The target, a histidine kinase from an unclassified Pseudomonas (possibly a single domain of it): MPLKHSNQQLFENLESAALTLDWAAADILRIASGLVVAGKTDEAEDLMEICQNIRAEVELIQALADEQQSSGA

The starting design, a 77-residue minibinder: MKLVKLSEEEAEEALEEAEELMEYLKKLGVDPNDPNNKPYGLHAHFEDNYGFIVVRKDGKIYTLFVTKDGVYLAVEN

Predicted structure:
């Protein structure tokens, strides 16, 4: 019979990945700020798009983590 | 995503409101410069009065870039 196992470890891994990506998004915002200061607005806009995409993935990962947590609670 | 330069009046208003929010969060013991404070709707980083402010409100993200050339708003579509 299959047993539910590793749900807590999967939850922790998903939360760790989401946190890592949030830190990367914050770093990207800091770089984008420097590009705006340098007058490189087009490049800053490209970085903001990457940041937006990263944040969208964080939301998906957090939703998956929530599913694992409710399953293991 | 487009960066829109705010007028001088819009920039003053936006910065004043952001500063009030940052002051309020500091009174609650929340560090607005910590990138992990996303549940509180504000994340900011400044050096020499220039930097960026991220506000999360109603499921939307607004980013202000404060530069020596003015204040720019990043608008999510």

The site lies on the target's helices. It offers nonpolar side chains, including Trp23, Ala26, Leu29, Ala32, Val36, Val37 and Met48, alongside polar and charged ones such as Asp22, Glu45, Glu49, Gln52, Arg55 and Glu59. All structures and binding effects described here are computed, and none has been measured. Each round edits the template, meaning the best design so far. Residues belong to the binder unless identified as the target's.

## Round 1: Ile61Thr

Ile61Thr puts a smaller, polar side chain in strand 3. The starting design cannot be placed reliably on the target, so the contacts of Ile61 are unknown. Introduce this edit and what you get is no real shift in predicted binding. The placement stays uncertain, and the template is unchanged.

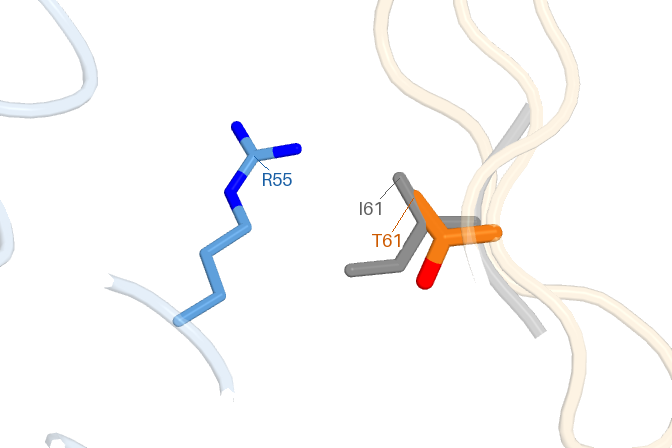
Ile61Thr is shown with target Arg55, with the old side chain gray, the new one orange and the target's residues blue. Here and below, any dashes link polar atoms that lie close in one sampled model; the text goes by what most predictions agree on, which may be fewer bonds.

## Round 2: Thr63Lys + Tyr72Glu

This pair adds charges to strands 3 and 4, where the original contacts are likewise unknown. The resulting binder is a weaker predicted hit than the template and is set aside. With neither design settling on the target, contacts cannot explain why.

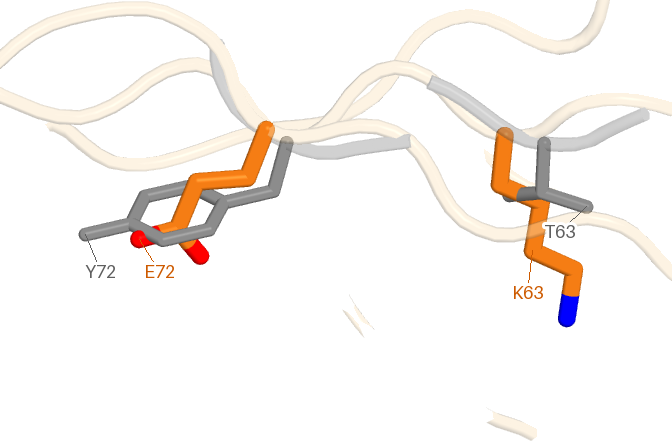
Thr63Lys + Tyr72Glu is shown with the old binder laid onto the new pose and no target residue close enough to draw.

## Round 3: Lys38Arg + Phe52Tyr

These conservative edits fall in helix 2 and strand 2, at residues with no assignable partners yet. The variant is expected to keep roughly the template's affinity. It still lacks a dependable binding mode, and neither edit is kept.

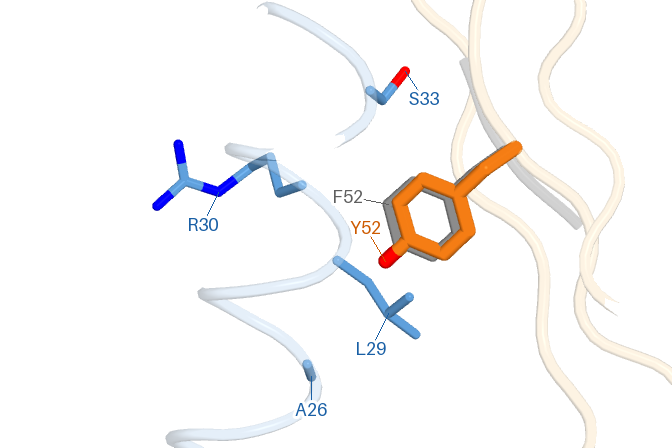
Phe52Tyr is shown with target Ala26, Leu29, Arg30 and Ser33.

## Round 4: Met1Ser + Pro39Arg

One edit shortens the first side chain, and the other replaces a proline in helix 2. Neither old residue has known contacts. In the model, the variant behaves as a greatly improved binder, and it becomes the template.

The binder now takes a defined position. Ser1 grazes target Glu45 and Gln52, while Arg39 has no lasting partner. Proline restricts the backbone and cannot donate a helical hydrogen bond, so its removal may help helix 2 take a suitable shape, although this round cannot separate the two edits.

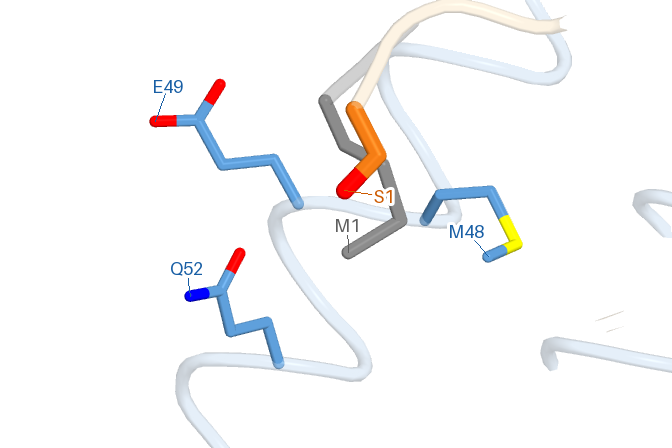
Met1Ser is shown with target Met48, Glu49 and Gln52.

## Round 5: Lys38Leu

Lys38, in helix 2, forms a salt bridge with target Asp22. Introduce Lys38Leu and predicted binding improves, so the edit is carried forward.

Leu38 rests against target Arg55, and Asn36 gains a hydrogen bond to target Asp22. Arg56 is no longer close to the like charge of target Arg55, though Thr67 loses contact with target Val36. Nonpolar packing and reduced repulsion plausibly outweigh the lost salt bridge.

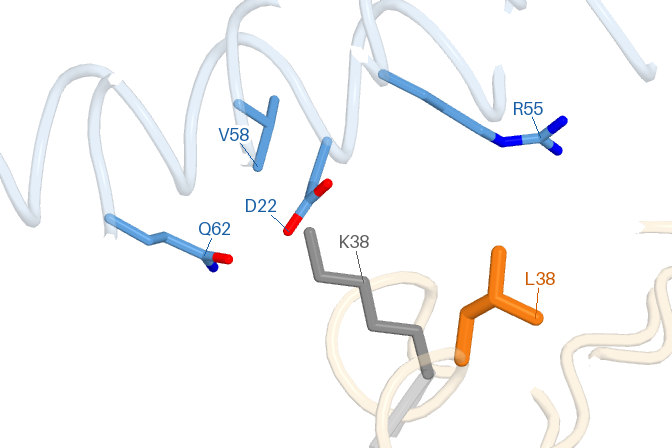
Lys38Leu is shown with target Asp22, Arg55, Val58 and Gln62.

## Round 6: Asp34Thr

Asp34Thr removes the charge from a loop residue that brushes target Trp23. The binder is a weaker predicted hit, and Asp34 stays. Thr34 makes no steady contact, and Asn36 loses its packing against target Leu19 and its hydrogen bond to target Asp22. Aspartate often stabilizes the start of a helix, so it may be supporting helix 2.

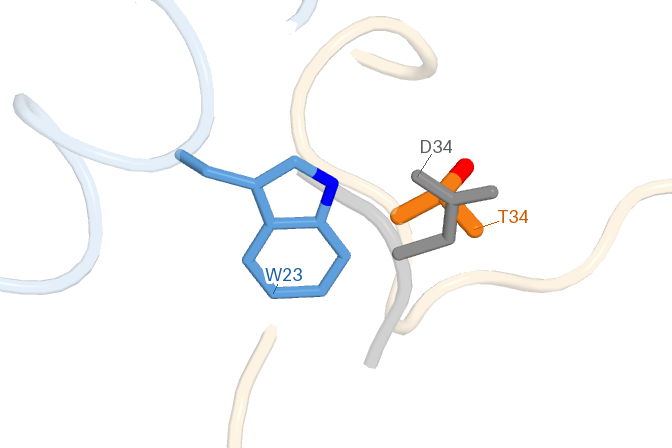
Asp34Thr is shown with target Trp23.

## Round 7: Ser1Met + His43Tyr

Ser1 makes a backbone hydrogen bond to target Glu49, and His43, in strand 1, lies against target Ala26. The Ser1Met + His43Tyr variant is predicted to keep about the same affinity, so the template stands.

Both interactions survive. Met1 adds packing against target Met48 and Gln52, and Glu76 gains a hydrogen bond to target Gln52, while Asn36 loses its bond to target Asp22. These changes may offset one another or simply matter little.

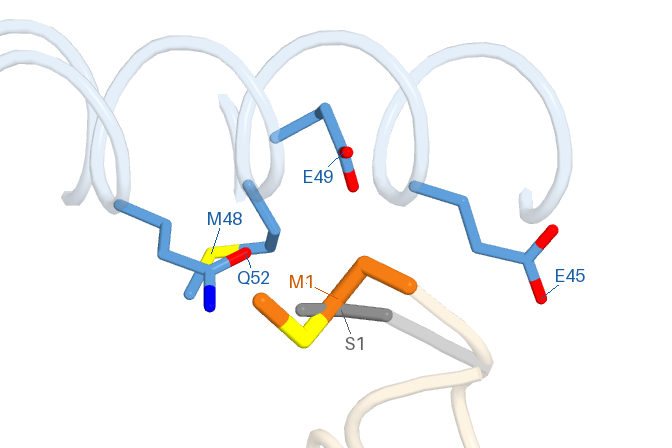
Ser1Met is shown with target Glu45, Met48, Glu49 and Gln52.

## Round 8: Leu3Phe

Leu3, in a loop, sits against target Thr41 and Glu45 and makes a backbone hydrogen bond to the latter. Variant Leu3Phe is modelled as a compromised binder and is dropped.

The ring reaches target Val36, Ala44, Glu45 and Met48, and Glu76 also meets target Met48. However, the backbone bond and the contact with target Thr41 disappear, and Asn36 leaves target Leu19. The larger side chain probably displaces the loop.

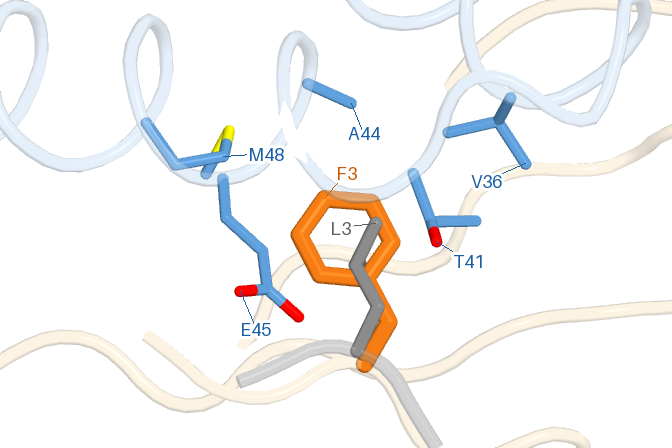
Leu3Phe is shown with target Val36, Thr41, Ala44, Glu45 and Met48.

## Round 9: Phe65Trp

Phe65, in strand 3, fits against a largely nonpolar patch formed by target Leu29, Ala32, Ser33, Val36 and Met48. Introduce Phe65Trp and what you get is a steep decline in predicted binding, so Phe65 stays. The variant can no longer be placed reliably, which suggests that the patch accommodates a phenyl ring much better than the bulkier indole.

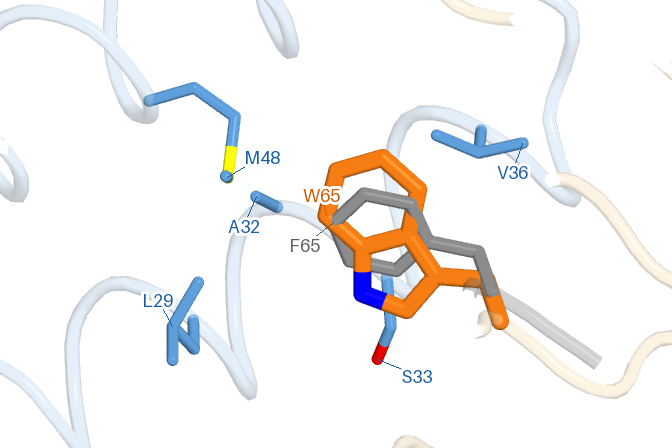
Phe65Trp is shown with target Leu29, Ala32, Ser33, Val36 and Met48.

## Round 10: Asn36Ser

Asn36, in helix 2, contacts target Leu19 and Asp22 and hydrogen-bonds to the aspartate. The binder with Asn36Ser is a stronger predicted hit and becomes the template. Ser36 only skims those residues, so contacts do not explain the gain. A smaller side chain may let the helix sit more comfortably, and the hydrogen bond appears dispensable.

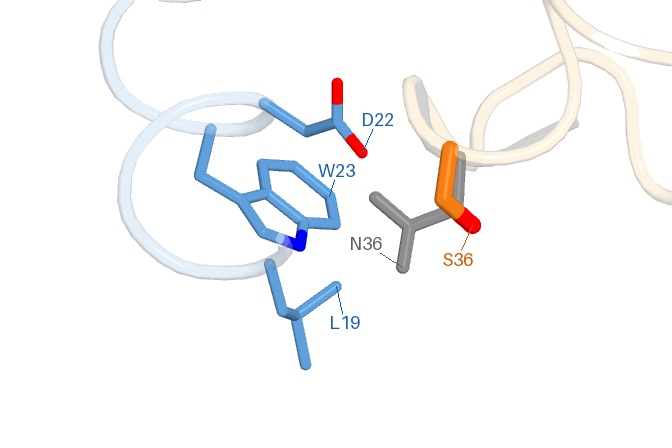
Asn36Ser is shown with target Leu19, Asp22 and Trp23.

## Round 11: Asn49Asp

Asn49Asp adds negative charge at a loop position with no regular target partner. The variant is expected to lose affinity and is not kept.

Asp49 finds no partner either. Elsewhere, Ser1 bonds to target Gln52, Leu3 meets target Ala44 and Leu38 meets target Ala25, while Pro35 leaves target Asp22. Longer-range repulsion from this acidic target is one possible cause of the loss.

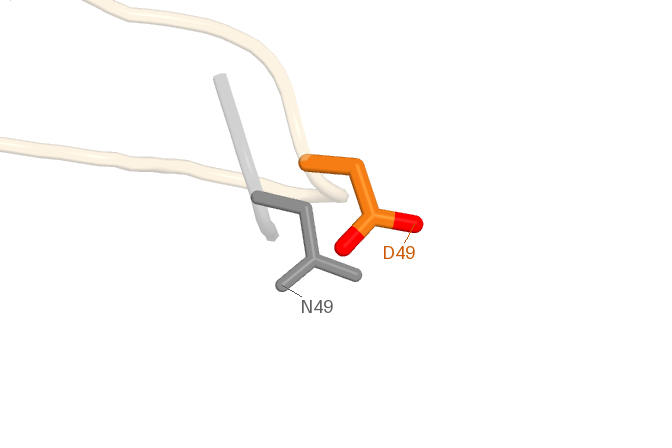
Asn49Asp is shown with no target residue near enough to draw.

## Round 12: Ser1Met

Ser1Met now comes alone, replacing the serine whose backbone bonds to target Glu49. In the model, the variant behaves much like the template, which keeps Ser1.

Met1 trades that bond for packing against target Met48 and Gln52. Tyr50 reaches target Ser33 and Val37, and Glu76 swaps its salt bridge with target Arg55 for a hydrogen bond to target Gln52. Since restoring methionine makes little difference, Pro39Arg probably supplies most of the gain in round 4.

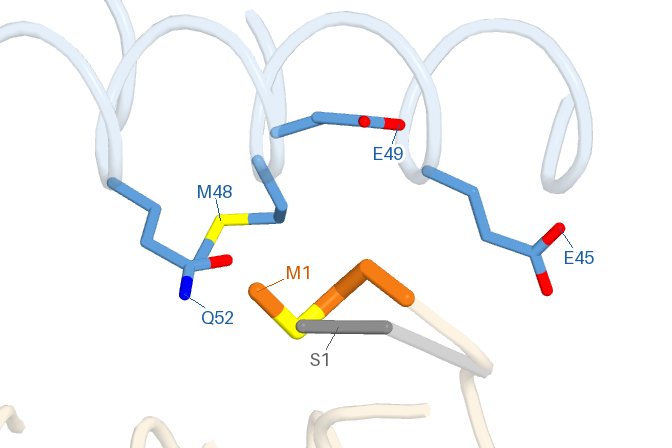
Ser1Met is shown with target Glu45, Met48, Glu49 and Gln52.

## Round 13: Asn37Ser

Asn37 sits in helix 2 without a persistent target contact. Introduce Asn37Ser and predicted binding declines, so the edit is discarded. Ser37 is equally unengaged, while Ser1 gains a hydrogen bond to target Gln52 and Arg39 a salt bridge to target Glu15. These contacts leave the decline unexplained.

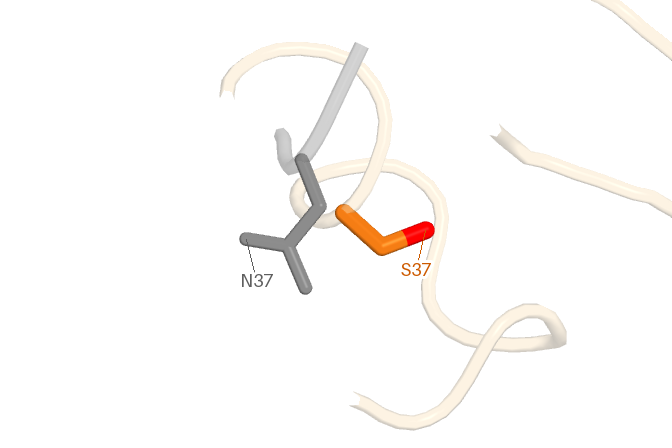
Asn37Ser is shown with no target residue close enough to appear.

## Round 14: Lys68Glu

Lys68Glu reverses the charge of a loop residue that lightly touches target Val37. The binder is a weaker predicted hit, and Lys68 remains. Glu68 has no steady contact, and the shifts of round 11 recur, including the separation of Pro35 from target Asp22. Added negative charge may again be responsible.

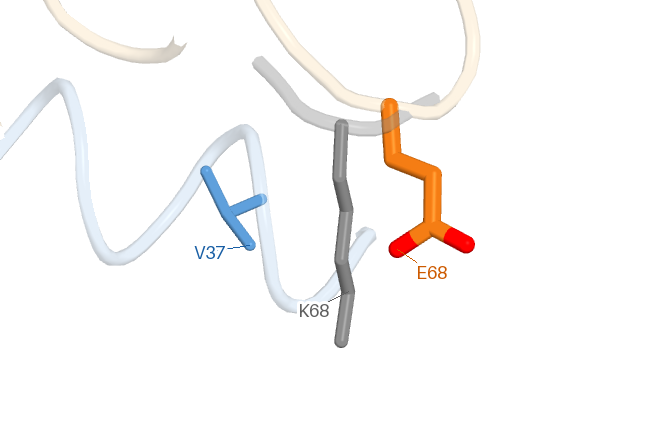
Lys68Glu is shown with target Val37.

## Round 15: Ile61Thr

Ile61Thr returns on a template in which Ile61 just reaches target Arg55. The variant is predicted to keep about the same affinity and is not adopted. Thr61 makes the same marginal contact, consistent with a tolerant position at the edge of the interface.

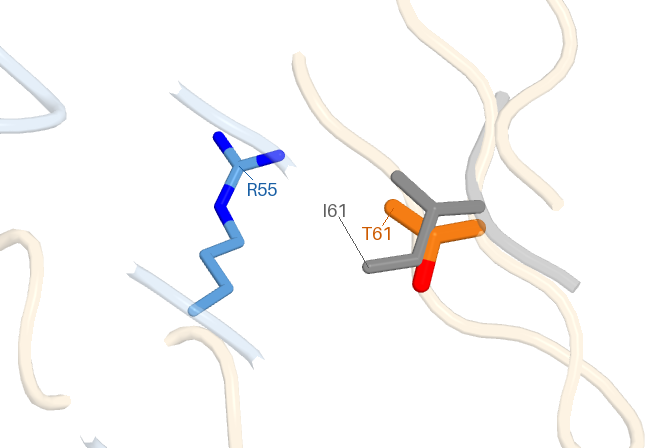
Ile61Thr is shown with target Arg55.

## Round 16: Asp69Glu

Asp69Glu lengthens a loop side chain that grazes target Val37. The variant is modelled as a compromised binder, and Asp69 stays. Glu69 holds no lasting contact, Leu38 gains target Ala25, Ala26 and Leu29, and Pro35 again leaves target Asp22. Because charge is unchanged, altered loop geometry is a likelier cause.

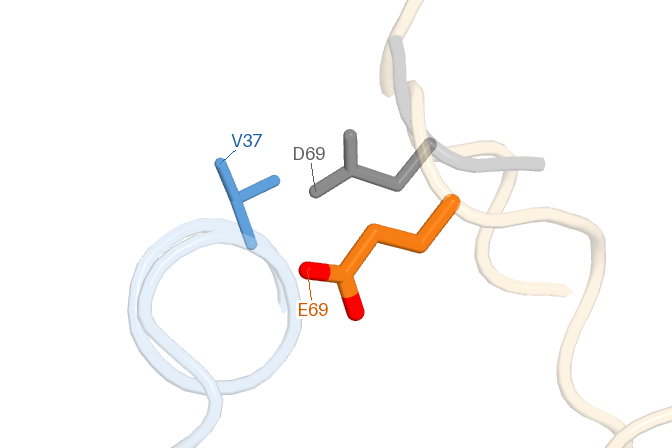
Asp69Glu is shown with target Val37.

## Round 17: Phe65Trp

In the template carrying Ser36, Phe65 lies against target Ala32, Ser33, Val36 and Met48. Introduce Phe65Trp and predicted binding falls sharply, so the edit is rejected. This time Trp65 can be placed, touching the same residues plus target Leu29. The contacts alone do not explain the loss, but a poor fit for the larger ring would account for both tryptophan results.

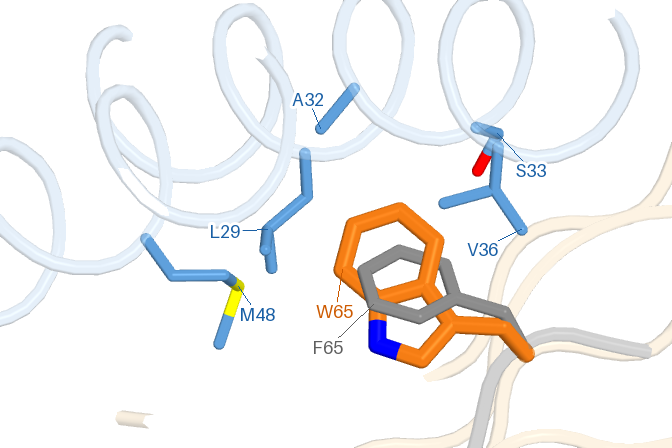
Phe65Trp is shown with target Leu29, Ala32, Ser33, Val36 and Met48.

## What the target wants

The best design is the template from round 10. It carries Met1Ser + Asn36Ser + Lys38Leu + Pro39Arg, has a confidently modelled interface and is predicted to bind far better than the starting design.

Its sequence: SKLVKLSEEEAEEALEEAEELMEYLKKLGVDPNDPSNLRYGLHAHFEDNYGFIVVRKDGKIYTLFVTKDGVYLAVEN

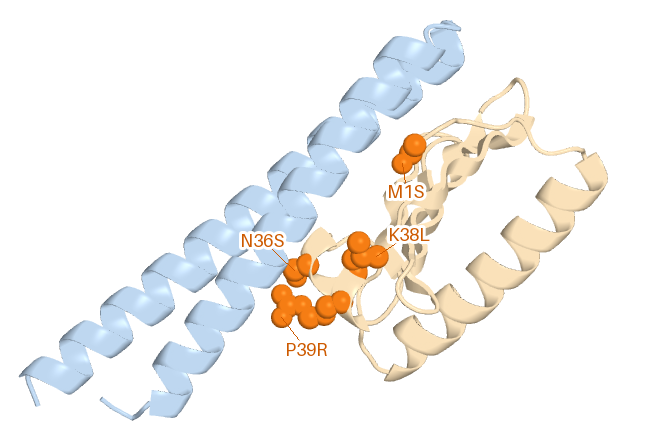
The final complex is shown with the target pale blue, the binder pale orange and the side chains that differ from the start as orange spheres.

The predictions favor strands that cover the target's nonpolar surface with closely fitting side chains. Position 65, against target Ala32, Ser33, Val36 and Met48, strongly prefers phenylalanine to tryptophan. Around it, Phe52 meets target Leu29 and Arg30, while His43, Thr63, Thr67 and Tyr72 meet target Ala26, Met48, Val37 and Val36, respectively. Salt bridges join Arg56 to target Glu59 and Glu76 to target Arg55, although neither binder residue is tested by an edit.

Leucine is favored over phenylalanine at position 3, where it preserves a backbone bond to target Glu45. In helix 2, Pro35 rests on target Asp22, Trp23 and Ala26, and the predictions prefer a small serine at 36, a nonpolar leucine at 38 beside target Arg55, and probably arginine over proline at 39. Positions 1 and 61 tolerate the alternatives tried.

The predictions argue against extra bulk at positions 3 and 65 and added negative charge at 49 and 68. They also favor keeping Asp34, Asn37 and Asp69, which hardly contact the target but may help hold the binder in shape.